Antibody Fv variants against a Roseisalinus antarcticus DUF6455 protein

A tryptophan near the N-terminus stood out in the largely helical site on the target, a DUF6455 domain-containing protein from Roseisalinus antarcticus. The binder was an antibody Fv. All structures, and every gain, loss or tie below, were computed estimates rather than measurements.

Target sequence: MPHYWLTLAMSKRLGADLATAWDDGTLDAETWACTVTECRKCSRPGACRKWLARPQHDMTPPAYCRNAAFLLDLATRQPGGTVAA

Starting Fv: VH: QVKLVESGGGVVQPGRSLRLSCEASGFTSDNHEDHWVRQAPGKGLEWVAVIGLTESSTYYADSVKGRFTISRDNSKNTVFMQMDSLRAEDTAVYYCHRNNPFDLGGIEYWGQGTLVTVSS VL: DIQMTQSPSTLSASVGDRVTITCRASQFIRDYLAWYQQKPGKAPKLLIYKASSLKSGVPSRFSGSGSETHFTLTISSLQPDDVATYYCQEDLQFPFTFGQGTKVEIK

Computed backbone of the complex, before any changes:
Amino acid sequence: MPHYWLTLAMSKRLGADLATAWDDGTLDAETWACTVTECRKCSRPGACRKWLARPQHDMTPPAYCRNAAFLLDLATRQPGGTVAA
Amino acid sequence: QVKLVESGGGVVQPGRSLRLSCEASGFTSDNHEDHWVRQAPGKGLEWVAVIGLTESSTYYADSVKGRFTISRDNSKNTVFMQMDSLRAEDTAVYYCHRNNPFDLGGIEYWGQGTLVTVSS
Amino acid sequence: DIQMTQSPSTLSASVGDRVTITCRASQFIRDYLAWYQQKPGKAPKLLIYKASSLKSGVPSRFSGSGSETHFTLTISSLQPDDVATYYCQEDLQFPFTFGQGTKVEIK
């Protein structure tokens, strides 16, 4: 049960702009690792896989998702300026 | 210049082990994922493994799970793949692929590949 | 796991022709779809990411479209340099699955 890919897939499905968050410092390696760790604490990984497999466009995460508030914040955040790497 | 160079391929008998290396140079950022992608002779591309932003963030294709181990040494800018219990169906060119974990529009590079042949 | 199916498997066309390759995902992948070009003896090269975004340095005759489960790669005017095998890949969730490939030839 590799929670890393569940976390990444949920982020993409909810439309979280991880690239912009990384570039402006909102997301770093430690924050991302904490996000994955929150997913490891989830008791519903099977339900999460089924939710991810459904065809849908809405941004309403499953109620049990421990990362829901964080990922929705990233998805609705207005990006900062362009940051050189 | 940015560059990925694979090494460690060769000819081995089934059941033996090999260790692949992918040496990276010219990169100025550590916000990348490293993948191994393989291609059997005359066949298509098959994704094999990834190591993410943290060294514990690994994932494997079912075909190699339990036999292959991806790792990374950031002090040497090198990605490894330990391949144990090799089988004939593991025969392929193995590519190292480095990309941005969140956006392929950024960093995205391939090595030249290294050939692994498993035959009796 | 997500299955990626390309069609056609092989395509022959004349220089200047418009070429279309399709890729179908077995489940919803939003727009997390990439297209790669591979010439014999070479590593793959990224052409299109996020279904429709052209990678820097790729000729503008290449374009991608589609979303959800059905995607296309189009070469507006085939050139001799475009003889290659083309692969789609989903990058929504691991394992990131490749299509089986489409070989493009000049007749």

Numbering ran sequentially along each chain. Binder residues are labelled heavy-chain or light-chain, and the residues they contacted belong to the target. Initially, the heavy-chain loops covered Y4, W5 and a hydrophobic patch around W22, while the light-chain loops reached W5, K12, Q56 and H57. Each variant was compared with the baseline, the best design up to that point.

Light-chain F28->L/L92->A changed a CDR-L1 residue lying against Q56 and H57 and a CDR-L3 residue against K12. The predicted result for binding was parity, and the baseline stayed. The leucine kept both contacts, while the alanine only grazed K12. Light-chain R30 gained a hydrogen bond to the K12 backbone, perhaps compensating.

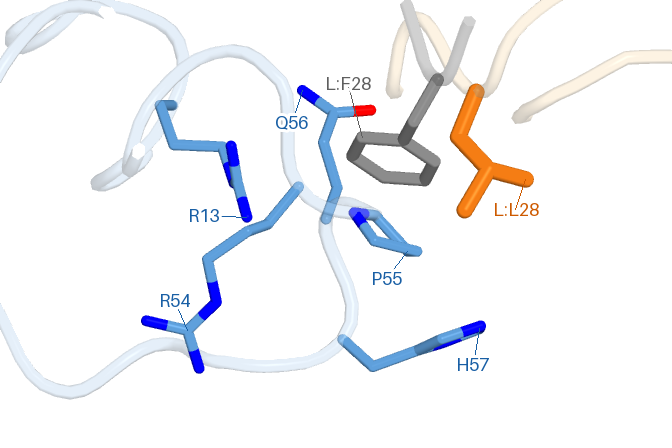
Light-chain F28->L near target P55, Q56 and H57, with the old side chain gray, the new one orange and target residues blue. Each close-up shows one of several predicted models, with close polar atoms joined by dashes; only those that persist from model to model count as bonds in the text.

Heavy-chain S57->D replaced a CDR-H2 serine resting on Y4. It seemed favorable to modelled binding and became the baseline. The aspartate contacted both Y4 and W5, and its backbone hydrogen-bonded to W5. Heavy-chain E33 also reached W5, and heavy-chain Y59 reached M1. A closer fit around the target's N-terminus probably outweighed the contact lost between heavy-chain L53 and W32.

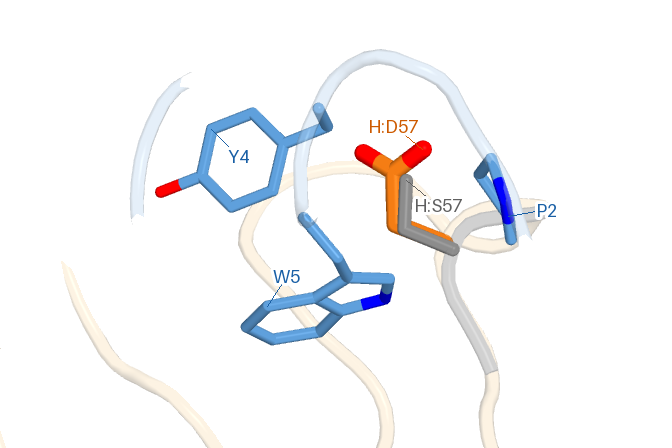
Heavy-chain S57->D near target Y4 and W5, with the old binder laid onto the new pose.

Heavy-chain F102->E and light-chain R30->H altered a CDR-H3 ring nestled among L18, W22, L27 and W32 and a CDR-L1 arginine against G15. In a word, the prediction was worse, and by a wide margin. No reliable binding arrangement emerged. Burying a carboxylate among hydrophobic side chains was a likely cost, though the two substitutions were not separated.

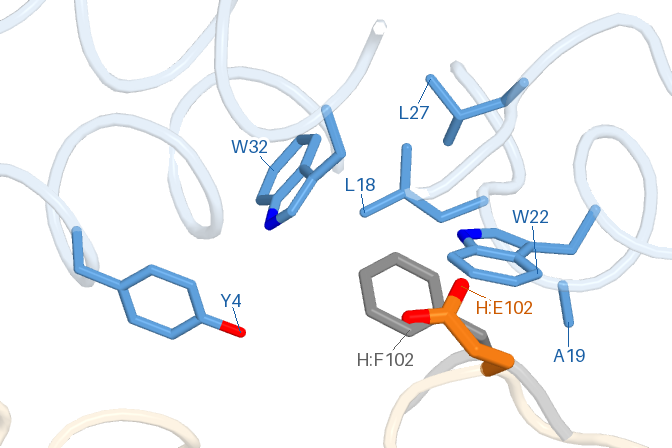
Heavy-chain F102->E, laid onto the earlier pose, near target L18, W22, L27 and W32.

Light-chain Q93->R replaced a CDR-L3 glutamine that brushed R13, L52 and A53. Against the baseline, it was predicted to leave a much poorer binder. The arginine only skimmed A9, L52 and A53, and heavy-chain D57 lost its hold on W5. A positive charge probably suited these nonpolar residues and the nearby target R13 poorly.

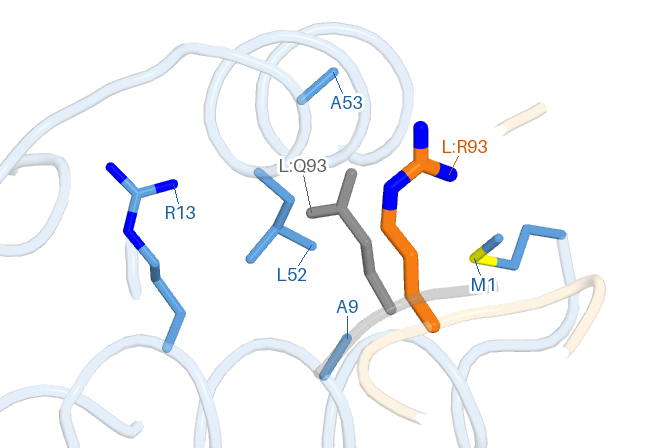
Light-chain Q93->R near target A9, R13, L52 and A53.

Light-chain F96->N removed a CDR-L3 ring in marginal contact with K12. Adding it was expected to make binding weaker. The asparagine found no stable partner, and both the heavy-chain D57 hydrogen bond and the light-chain K50 salt bridge to D17 disappeared. The ring may have supported the surrounding loops.

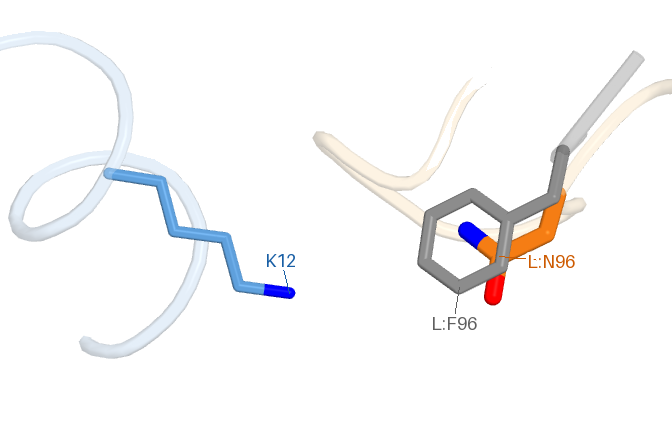
Light-chain F96->N near target K12.

Light-chain R30->K shortened the basic side chain lying against G15. Relative to the baseline, it lowered predicted affinity. The lysine merely brushed K12 and G15, and the heavy-chain D57 hydrogen bond was lost. Charge alone seemed insufficient here, perhaps because arginine's flat guanidinium group covered the glycine better.

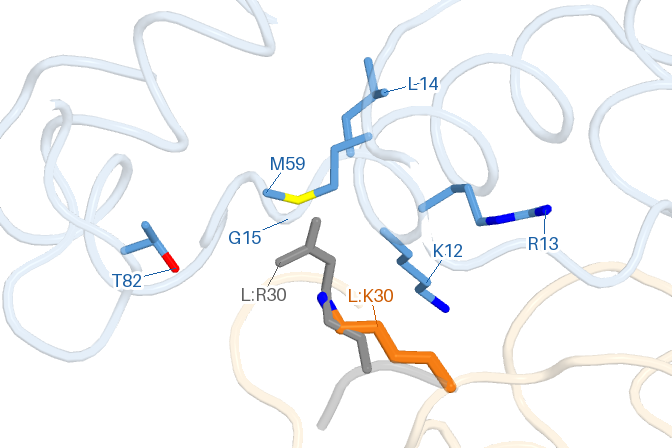
Light-chain R30->K near target K12, R13 and G15.

Light-chain F94->R/F96->Y changed two CDR-L3 rings, the first against W5 and the second at the edge of K12. The computed result for binding was a loss. The arginine still met W5, and the tyrosine lightly touched W5, L8 and K12, but the D17 salt bridge vanished. Arginine may have been an inferior partner for the tryptophan, although neither substitution was tested alone.

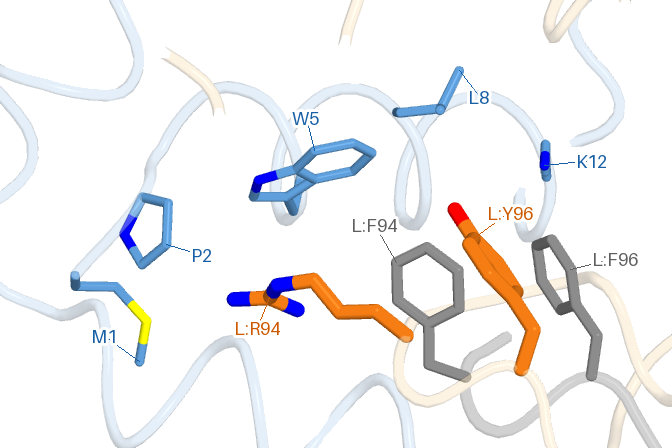
Light-chain F94->R/F96->Y near target W5, L8 and K12.

Heavy-chain D57->S and light-chain R30->K changed the aspartate on Y4 and W5 and the arginine on G15. The pair seemed strongly unfavorable to modelled binding. The Fv shifted, the serine retained only Y4, and the lysine grazed K12. The drop exceeded that for the lysine alone, consistent with the aspartate's earlier benefit.

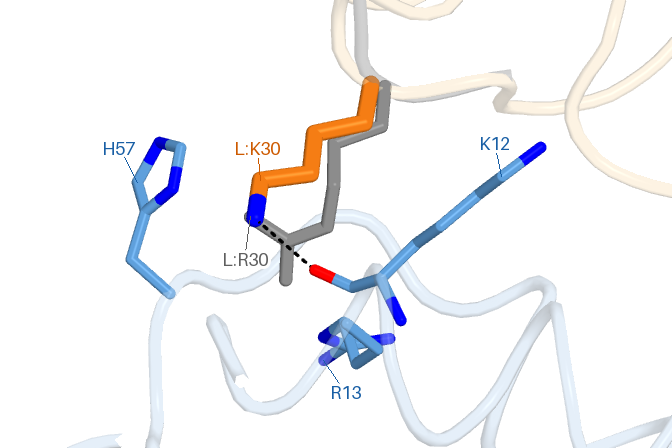
Light-chain R30->K near target K12, R13 and H57, with the old binder laid onto the new pose.

Heavy-chain F102->S removed the ring from L18, W22, L27 and W32. The one-word prediction was worse. The pose moved and the serine kept only L18, while hydrogen bonds gained elsewhere did not make up the difference. As with the glutamate, a polar side chain probably could not replace a large hydrophobic one in this patch.

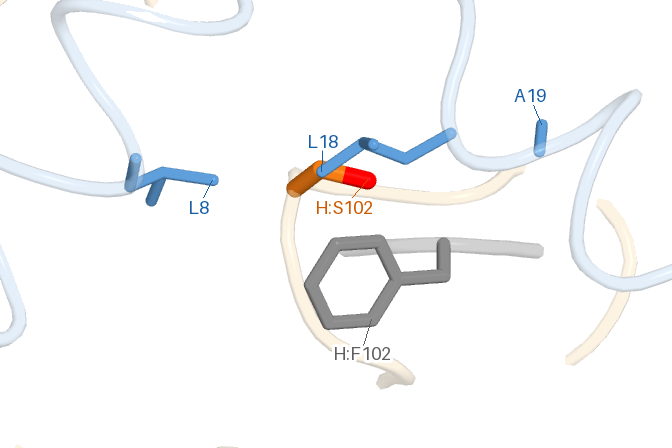
Heavy-chain F102->S near target L8, L18 and A19, with the old binder laid onto the new pose.

Light-chain K50->H replaced the CDR-L2 lysine that formed the salt bridge to D17. It was predicted to leave a poorer binder than the baseline. The histidine made no lasting contact, and the heavy-chain D57 hydrogen bond also went. Shorter and mostly uncharged, histidine presumably could not pair with the target's aspartate.

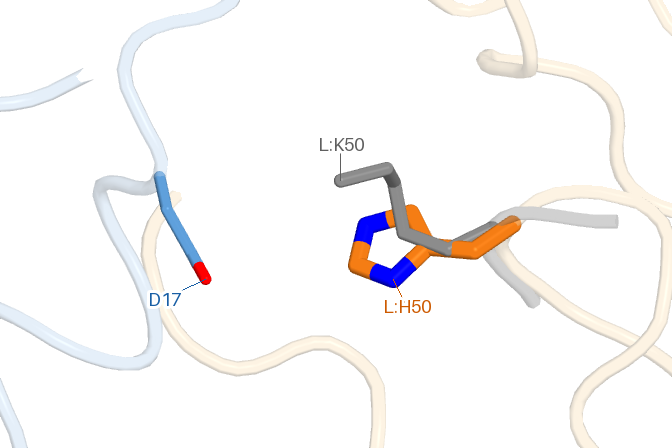
Light-chain K50->H near target D17.

Heavy-chain S56->R/P101->V changed a CDR-H2 serine that skimmed P2 and a CDR-H3 proline that skimmed Y4 and A19. Together they were expected to weaken binding. The valine reached L8, but the arginine found no partner, and the D17 salt bridge and the heavy-chain E33 contact with W5 were lost. Removing proline may have loosened the loop, though either substitution could have been responsible.

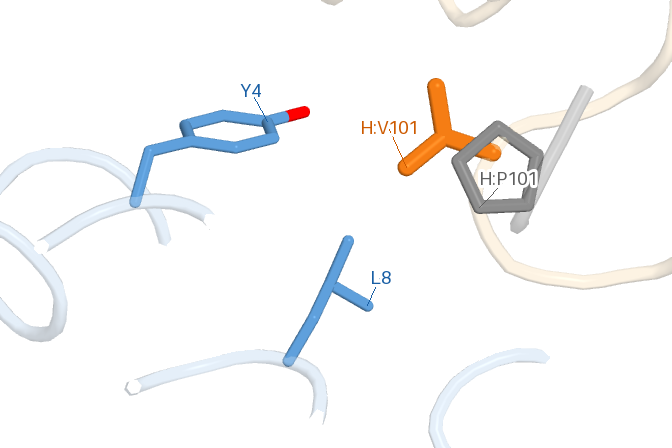
Heavy-chain P101->V near target Y4 and L8.

Heavy-chain V50->L enlarged a CDR-H2 residue sitting against W5. It sharply lowered computed affinity from the baseline. The pose changed, the leucine lost W5, and heavy-chain E33 and D57 lost interactions with it too. The space beside the tryptophan apparently fitted valine with little room to spare.

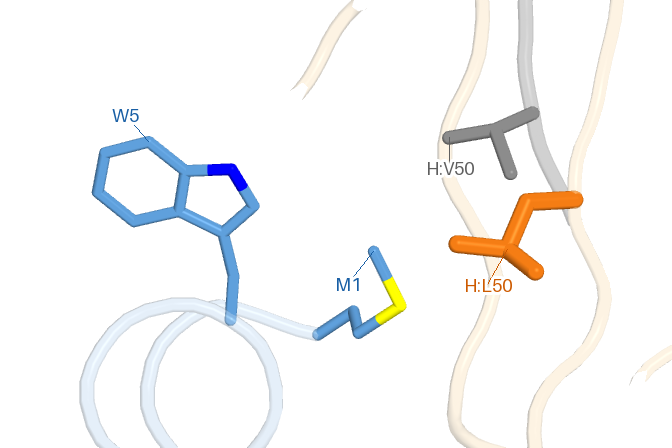
Heavy-chain V50->L near target M1 and W5.

Light-chain D91->S/F94->K changed a CDR-L3 aspartate whose backbone hydrogen-bonded to K12 and the ring against W5. The predicted result for binding was a large loss. Both interactions survived, although the heavy-chain D57 hydrogen bond did not. Removing a negative charge near K12 could have contributed, as could placing a basic residue against W5, which the earlier light-chain F94->R variant had also done.

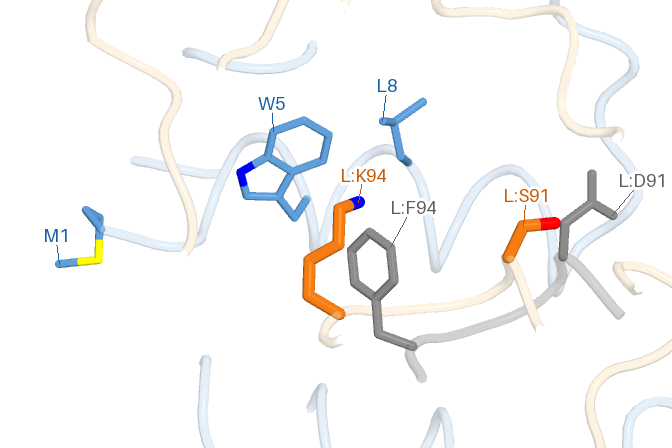
Light-chain D91->S/F94->K near target M1, W5 and L8.

Heavy-chain G52->R added a long side chain at a CDR-H2 position just touching W5. It seemed inconsequential for modelled binding and was not kept. The arginine took over the Y4 contact from heavy-chain L53 but approached the like-charged target R40. The W5 hydrogen bond passed from heavy-chain D57 to T58. These changes may have cancelled out.

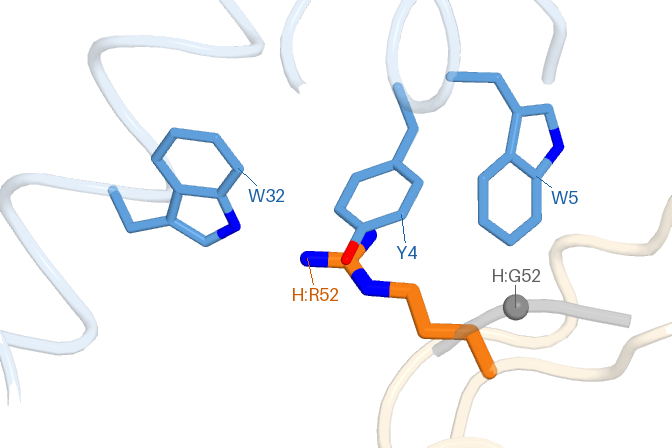
Heavy-chain G52->R near target Y4, W5 and W32.

Heavy-chain L53->P/L104->I changed a CDR-H2 leucine against Y4 and a CDR-H3 leucine that grazed A19. Summed up in a word, the prediction was better, and this became the baseline. Both residues kept their partners, and heavy-chain P101 gained L8. The contacts explained little, though proline and branched isoleucine might each have stiffened a loop.

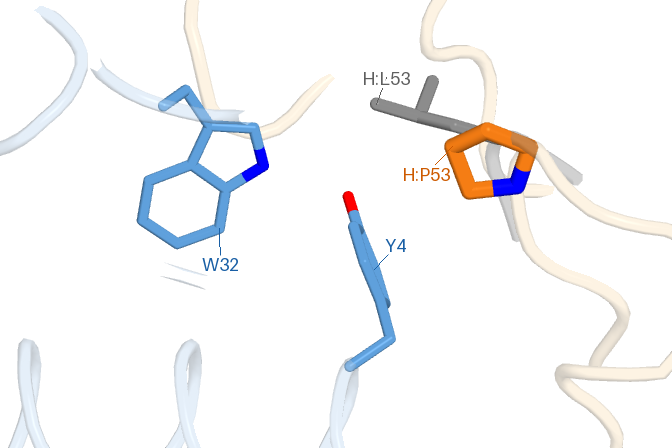
Heavy-chain L53->P near target Y4 and W32.

Heavy-chain D57->I/P101->F replaced the aspartate on Y4 and W5 and the proline now on L8. The pair was predicted to leave a far poorer binder. The isoleucine kept both aromatic neighbours but lost the hydrogen bond, which passed to heavy-chain T58. The phenylalanine met W22 instead of L8. Either substitution may have disturbed its loop, and extra hydrophobic bulk did not compensate.

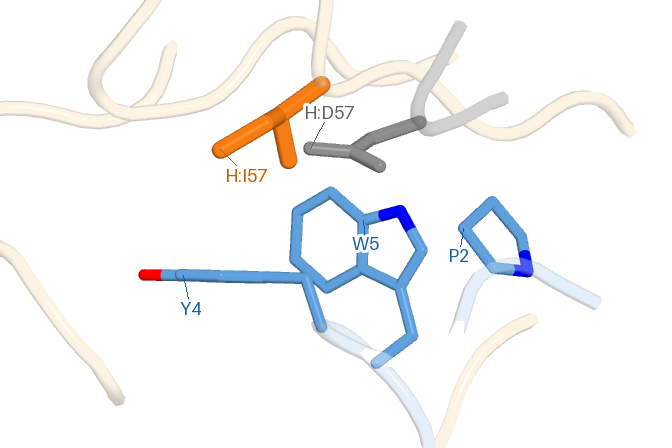
Heavy-chain D57->I near target P2, Y4 and W5.

Light-chain Q93->Y/F96->Y changed a glutamine at the fringe of L52 and A53 and the ring brushing K12. Adding them was expected to make binding tighter, and both entered the baseline. Light-chain Y93 lay against M1, A9, L52 and A53 and hydrogen-bonded to the R49 backbone, while light-chain Y96 hydrogen-bonded to K12. Tyrosine plausibly supplied both nonpolar surface and a useful hydroxyl, but the credit could not be divided. The earlier loss involving light-chain F96->Y may therefore have come from its partner substitution.

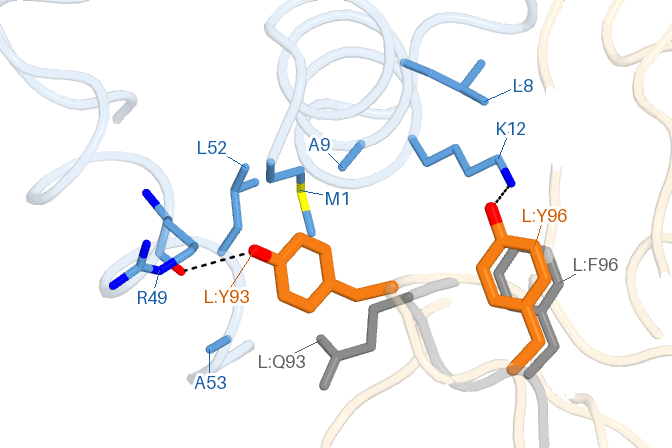
Light-chain Q93->Y/F96->Y near target M1, A9, K12, R49, L52 and A53.

Heavy-chain S56->D/G105->T changed the serine skimming P2 and a CDR-H3 glycine with no regular target contact. The pair kept predicted affinity at baseline and was not retained. Neither residue gained a partner, probably because both were peripheral. Light-chain Y93 lost its hydrogen bond to R49 without an evident cost.

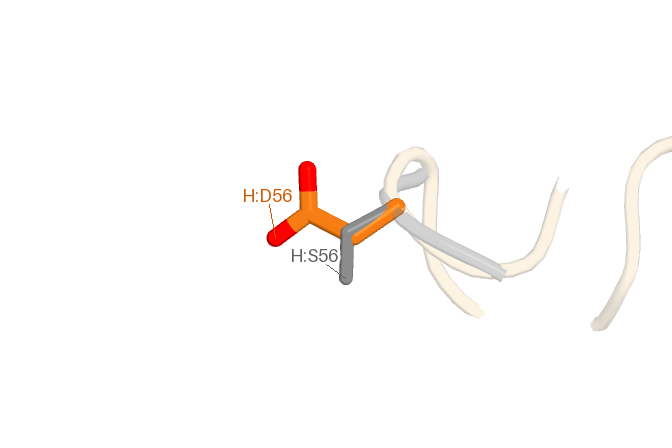
Heavy-chain S56->D, with no target residue close enough to be drawn.

The best design carried heavy-chain L53->P/S57->D/L104->I and light-chain Q93->Y/F96->Y. It was predicted to bind far better than the starting Fv, with a confidently modelled interface.

Final Fv: VH: QVKLVESGGGVVQPGRSLRLSCEASGFTSDNHEDHWVRQAPGKGLEWVAVIGPTESDTYYADSVKGRFTISRDNSKNTVFMQMDSLRAEDTAVYYCHRNNPFDIGGIEYWGQGTLVTVSS VL: DIQMTQSPSTLSASVGDRVTITCRASQFIRDYLAWYQQKPGKAPKLLIYKASSLKSGVPSRFSGSGSETHFTLTISSLQPDDVATYYCQEDLYFPYTFGQGTKVEIK

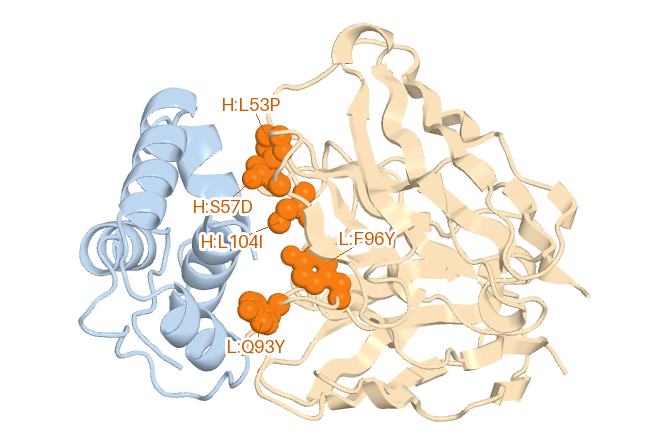
The final complex, with the target pale blue, the binder pale orange and side chains that differ from the start as orange spheres.

The predictions favored a close fit around target Y4 and W5, built from a compact valine at heavy-chain 50, aspartate at heavy-chain 57 and an aromatic ring at light-chain 94. The patch of L18, W22, L27 and W32 called for a large hydrophobic residue such as heavy-chain F102. Target K12 was held by light-chain Y32, L92, the D91 backbone and Y96, which came in alongside light-chain Y93 on the A9, L52 and A53 surface. At the rim, the models preferred arginine at light-chain 30 and lysine at light-chain 50, near G15 and D17 respectively. They disfavored extra bulk at heavy-chain 50, polar replacements for heavy-chain F102, asparagine at light-chain 96 and arginine at light-chain 93. Variants that put a basic residue at light-chain 94 or replaced heavy-chain P101 also fared poorly, though each carried a second substitution.